Side-chain changes in a minibinder against a YlxR protein

The starting design is a 73-residue helical minibinder, and its target is a YlxR domain-containing protein from Arsenicicoccus. All structures and binding effects here are computed, and only experiments could confirm them.

Target sequence: MRTCVGCREVAARTALLRVVAESDDDGQWHVAADPHKRRAGRGAWLHPDPACLDLAVRRKAFGRALRAEVAVDAPALRAWVEEQAASRSRSVDTPSSPLPAPSENRKRV

Starting design: SPARYYRLINYFDPLFARLGVSDDRFNELLDDAVVRVNAEAGADPDSYDMSEAQLERFRRLMLRAYRRIRRAQ

Predicted structure:
Amino acid sequence: MRTCVGCREVAARTALLRVVAESDDDGQWHVAADPHKRRAGRGAWLHPDPACLDLAVRRKAFGRALRAEVAVDAPALRAWVEEQAASRSRSVDTPSSPLPAPSENRKRV
Amino acid sequence: SPARYYRLINYFDPLFARLGVSDDRFNELLDDAVVRVNAEAGADPDSYDMSEAQLERFRRLMLRAYRRIRRAQ
């Protein structure tokens, strides 16, 4: 079980996208998708939904979870998440937020 | 500045890990401290560009949490 850095709900690792810090050609650190969960280093966990991505970006959660200063937005990760949603629409009718229904019983004080 | 904030996080990260604190639990402790420091300063609750005084308050909150957990071991 891992906590989504966007919505802060606990979910199975199989339901979450792992993300890592990655340096681009300009030496800027940014967040990159790790869909196979095999990349070395510290990871963070995110529902592969635009809504959870928006929450994580707004809350600046990626840098905190990755223990590293990364670009404030996540344009490469957003492009990946949006392409996955578009691909699903072409092949299968899947709602953009099919994963966790919010559950009051999952949040403990 | 953001650099000082990340330096403090990376200072505490291995200390809490040695106490058996999970990444998720450490993230909660970080979130609580950041929200509290920013609220006391009237700043954006998600800010990590802290003044010197805010960084010192953040350090003290994290150290207090560390000592509490260590004593409970």

The binder lays its first two helices against an arginine-rich surface. Its D13 and D23 form salt bridges with target R42 and R67, and its D31 with target R8 and R64, while a loop reaches target R59 and K60. Each mutant is made from, and compared with, the best design so far. Residues belong to the binder unless marked as the target's.

What does F58→M do at a helix 3 position with no lasting target contact?

Prediction: The mutation is computed to be favorable and is kept. Methionine makes no lasting contact either, so the contacts do not explain the gain.

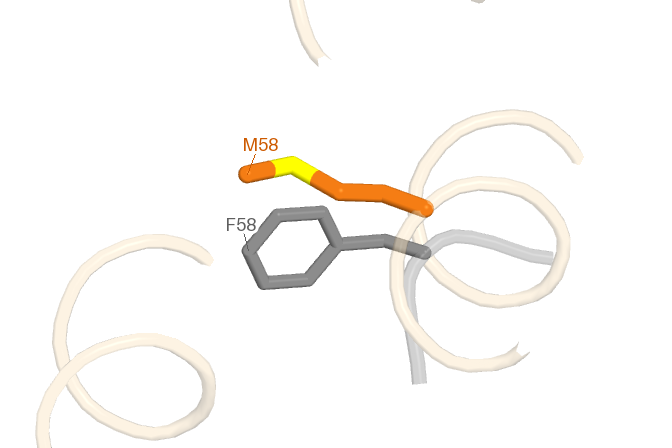
F58→M, with the old side chain gray and the new one orange; target residues, blue in other close-ups, are too distant to appear. Here and below, any dashes link polar atoms that lie close in one sampled model; the text goes by what most predictions agree on, which may be fewer bonds.

In helix 2, F26 rests against target R67. What follows from F26→L?

Prediction: The modelled interface deteriorates, so F26 stays. Leucine still touches target R67 and D46 gains packing on target R58, but D24 loses a hydrogen bond to target T3. A phenyl ring may fit this arginine better than the smaller, branched side chain.

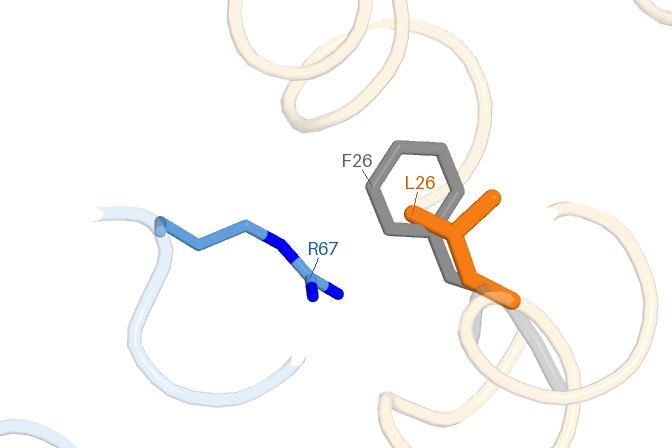
F26→L beside target R67.

D13 pairs with target R42 and R67, L30 packs against target R64, and Y48 touches target R59, K60 and R64, hydrogen-bonding to both arginines. How do D13→R, L30→E and Y48→D fare together?

Prediction: They are computed to be highly unfavorable and are dropped. No reliable bound arrangement emerges. Arginine at 13 could repel the target's arginines, though its effect is not isolated.

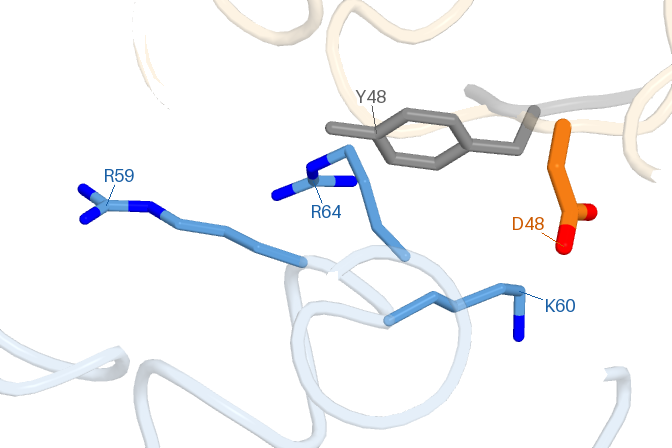
Y48→D overlaid on the earlier pose, with target R59, K60 and R64.

Besides D13 and its salt bridges, D24 hydrogen-bonds to target T3, and D46 pairs with target R58 while touching R59. What about D13→Q, D24→N and D46→W?

Prediction: This mutant is predicted to impair binding severely and is set aside. Its placement is uncertain. Removing three negative charges plausibly weakens attraction to so basic a surface.

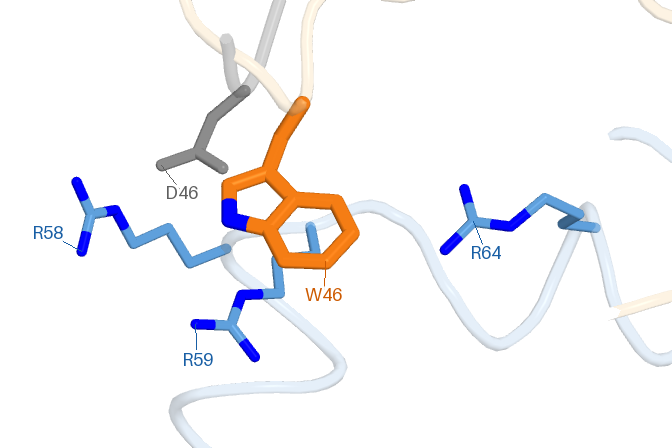
D46→W overlaid on the earlier pose, with target R58, R59 and R64.

F26 lies on target R67, while loop residues D46 and Y48 cover target R58 to K60 and R64. What happens with F26→W, D46→Q and Y48→V?

Prediction: The modelled interface deteriorates sharply, and none is kept. W26 and Q46 still pack, but the salt bridge to target R58 disappears, V48 makes no lasting contact, and D24 loses part of its hold on target T3. These losses probably add up.

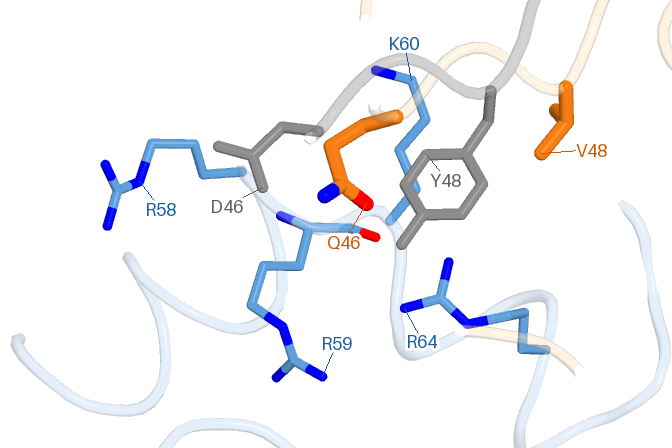
D46→Q and Y48→V near target R58, R59, K60 and R64.

P2, in helix 1, grazes target E69, while D13 and Y48 meet basic target residues. What comes of P2→K, D13→Y and Y48→K?

Prediction: The set is predicted to be very damaging and is discarded. The binder cannot be placed with confidence, perhaps because it loses D13's charge and brings a lysine toward a positive patch.

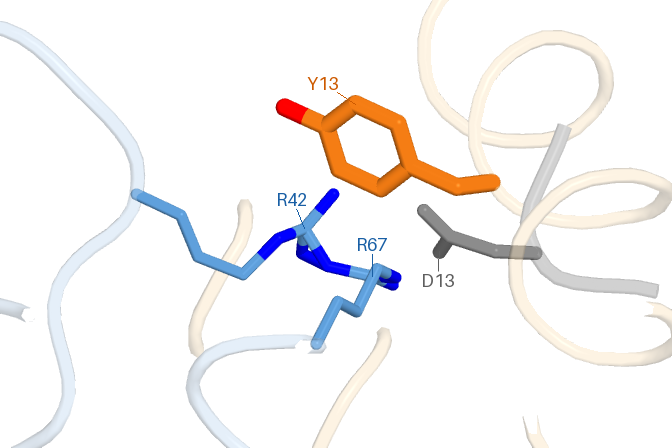
D13→Y with target R42 and R67.

N10 hydrogen-bonds to the backbone of target R67, F26 packs against that residue, and P2 brushes target E69. How do P2→Y, N10→E and F26→Q fare?

Prediction: They are computed to be strongly unfavorable and are not retained. No dependable pose results. Disturbing two partners of target R67 at once is a possible cause.

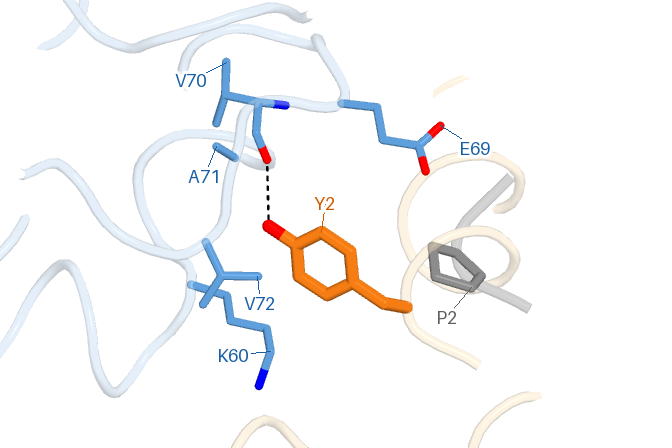
P2→Y near target K60, E69 and V72.

In the loop, D46 forms a salt bridge with target R58 and leans on target R59. What does D46→Y do alone?

Prediction: The modelled interface improves, and Y46 is carried forward. The salt bridge goes, but packing on target R59 remains. A broad ring lying against arginine may be worth more here than the charge pair.

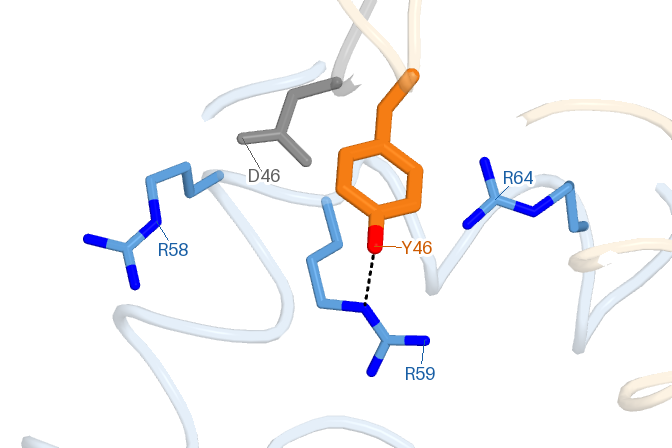
D46→Y with target R58, R59 and R64.

F26 and Y46 pack against target R67 and R59 respectively, and D31 pairs with target R8 and R64. What about F26→Y, D31→L and Y46→Q?

Prediction: The mutant is predicted to impair binding and is dropped. All three new residues pack, I9 reaches target R67, and E28 pairs with target R8. That apparently fails to offset losses that include D31's salt bridges and Y5's contact with target R64.

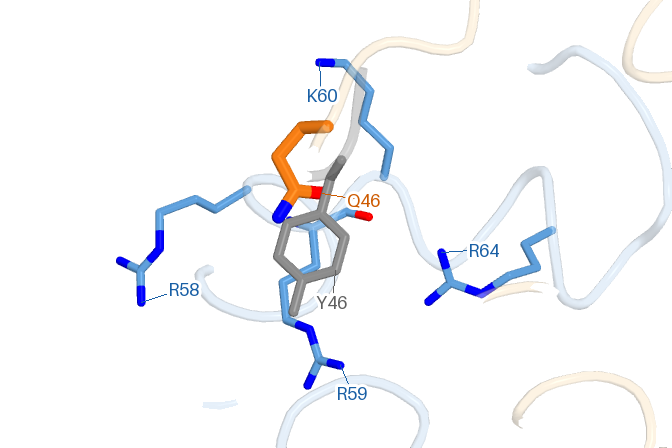
Y46→Q with target R58, R59, K60 and R64.

Y5, in helix 1, lies against target R64. What is the effect of Y5→E?

Prediction: It is computed to be highly unfavorable, so Y5 stays. Glutamate finds no steady partner, suggesting that an opposite charge near arginine cannot simply replace a ring.

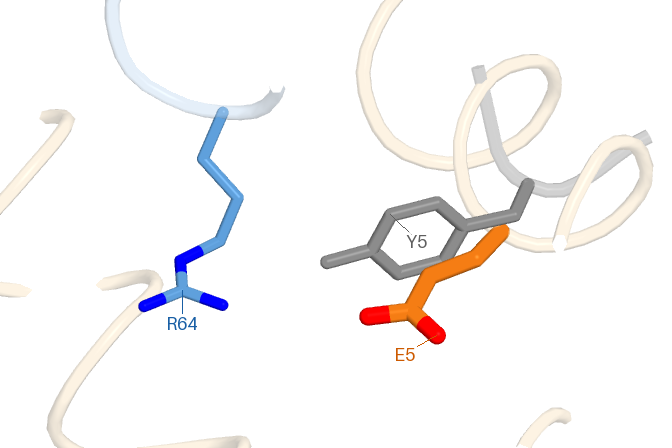
Y5→E beside target R64.

Y6 sits on target G63, A68 and E69, while D13 and D31 each bridge two target arginines. What follows from Y6→R, D13→E and D31→W?

Prediction: The combination is predicted to be severely damaging and is left behind. There is no trustworthy pose to inspect. Position 13 keeps its charge, but its longer reach, the lost ring at 6 or the lost acid at 31 could each matter.

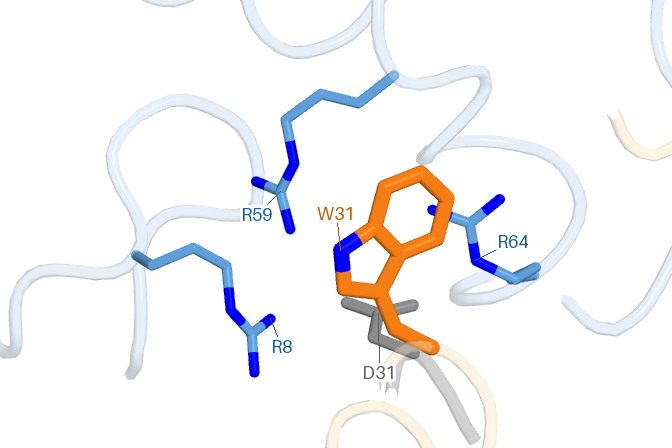
D31→W overlaid on the earlier pose, with target R8, R59 and R64.

L63, in helix 3, has no regular target contact. What does L63→E do?

Prediction: It is predicted to be tolerated, with essentially no change, and is not adopted. Glutamate also stays clear of the target, probably too far away for its charge to count.

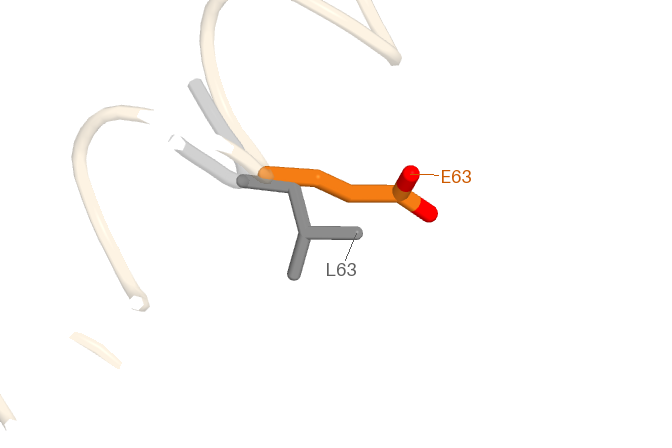
L63→E, with no target residue near enough to show.

D24, in helix 2, touches target T3 and hydrogen-bonds to its backbone and side chain. How does D24→L fare?

Prediction: The modelled interface deteriorates greatly, and D24 remains. Leucine touches target T3 but cannot make those bonds. Y5 and N27 also lose their packing on target R64 and A65, so the bonds may help seat the whole binder.

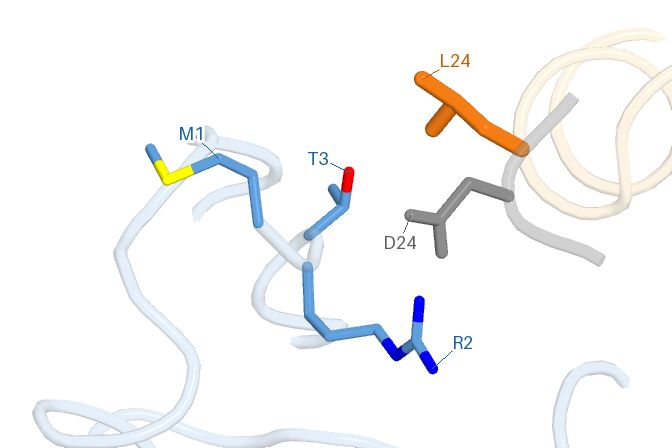
D24→L with target M1, R2 and T3.

P2 and D44 only skim target E69 and K60 respectively, and Y48 now rests on target K60 and V72. What happens with P2→R, D44→E and Y48→E?

Prediction: The mutant is predicted to be advantageous, and all three mutations are kept. Binder R2 packs and forms a salt bridge with target E69, and E48 lies against target K60. E44 has no lasting contact, and Y5 loses its packing on target R64. Better charge matching is a likely reason, though no single mutation can be credited.

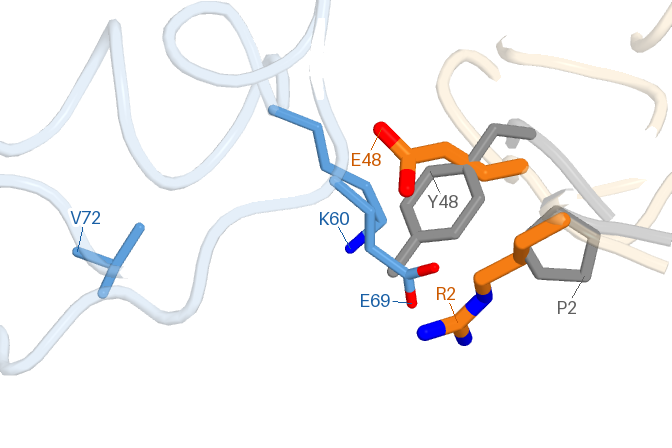
Y48→E and P2→R with target K60, E69 and V72.

Binder R2 pairs with target E69, D31 now bridges target R8, R59 and R64, and Y46 rests on target R59. What about R2→K, D31→Q and Y46→K?

Prediction: They are predicted to impair binding greatly and are discarded. K2 only packs, Q31 just hydrogen-bonds to target R64, and K46 hardly reaches target R59. Y6 and I9 gain contact with target R67, but D24 and E48 lose contacts. The missing salt bridges and added positive charge probably both contribute.

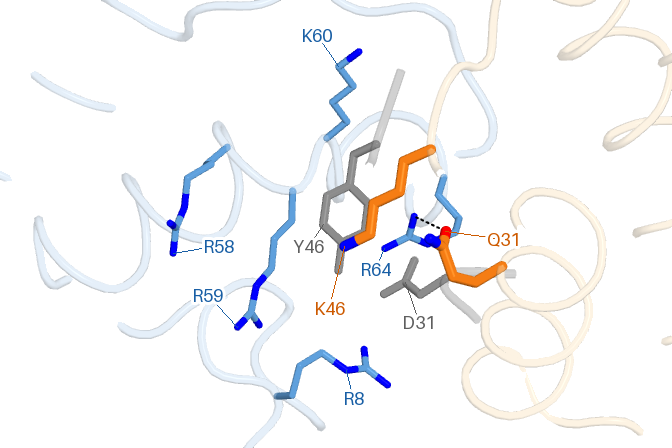
D31→Q and Y46→K among target R8, R58, R59, K60 and R64.

Y6, in helix 1, covers target G63, A68 and E69. What does Y6→N do alone?

Prediction: It is computed to be very unfavorable, so Y6 stays. No convincing bound pose remains. Asparagine is probably too small and polar to cover this glycine and alanine patch as a flat ring does.

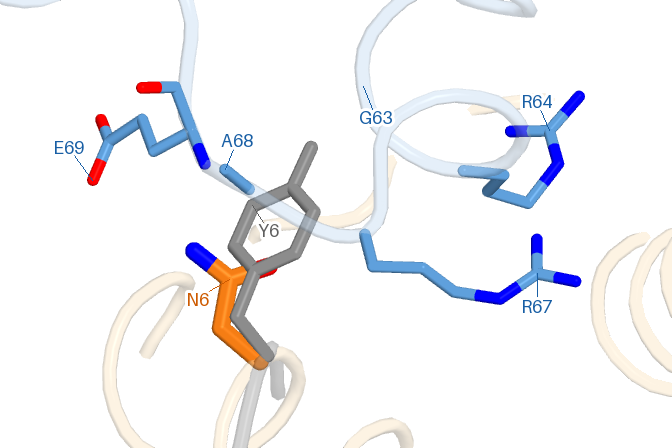
Y6→N overlaid on the earlier pose, with target G63, A68 and E69 among the residues shown.

Y5 now only brushes target R64. How does Y5→E fare in this setting?

Prediction: The modelled interface deteriorates, less steeply than before, and Y5 is retained. E5 again lacks a steady contact. E28 gains a salt bridge with target R8, while binder R2 loses its own with target E69, hinting that the tyrosine helps position helix 1.

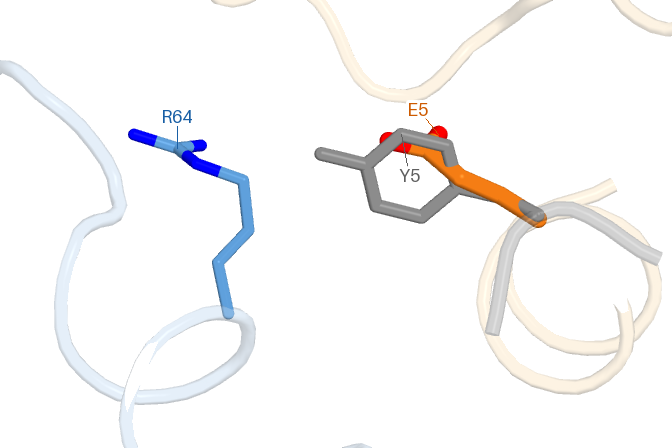
Y5→E near target R64.

The best design overall carries P2→R, D44→E, D46→Y, Y48→E and F58→M. Together they are predicted to improve binding greatly over the start, with a confidently modelled interface.

Final design: SRARYYRLINYFDPLFARLGVSDDRFNELLDDAVVRVNAEAGAEPYSEDMSEAQLERMRRLMLRAYRRIRRAQ

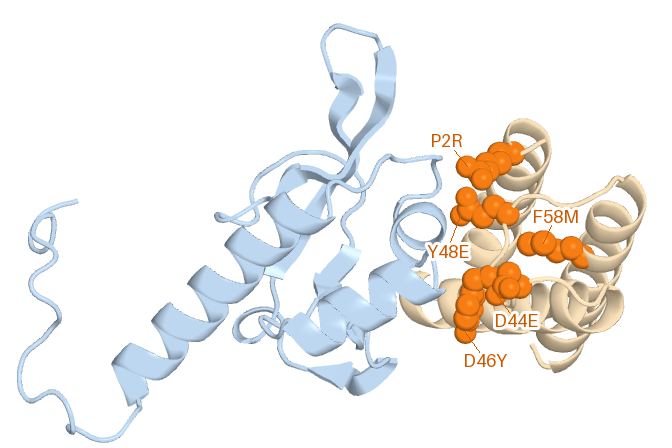
The final complex, with the target pale blue, the binder pale orange and the changed side chains as orange spheres.

The predictions favor a binder that meets this target's arginines with well-placed acids and rings. Keep D13 and D23 against target R42 and R67, with N10, F26 and N27 also surrounding target R67. Keep L30 on target R64, and D31 among target R8, R59 and R64. Of these, only F26 is tested alone, and D23 and N27 are never varied.

Single mutations support tyrosines at 5, 6 and 46, phenylalanine at 26, a hydrogen-bonding aspartate at 24 and, away from the interface, methionine at 58. Arginine at 2 facing target E69 and glutamate at 48 facing target K60 are favored as part of a set. The predictions argue against stripping the acids from 13, 24 and 31, placing positive side chains opposite basic patches, or trading the helix 1 tyrosines at 5 and 6 for smaller polar residues.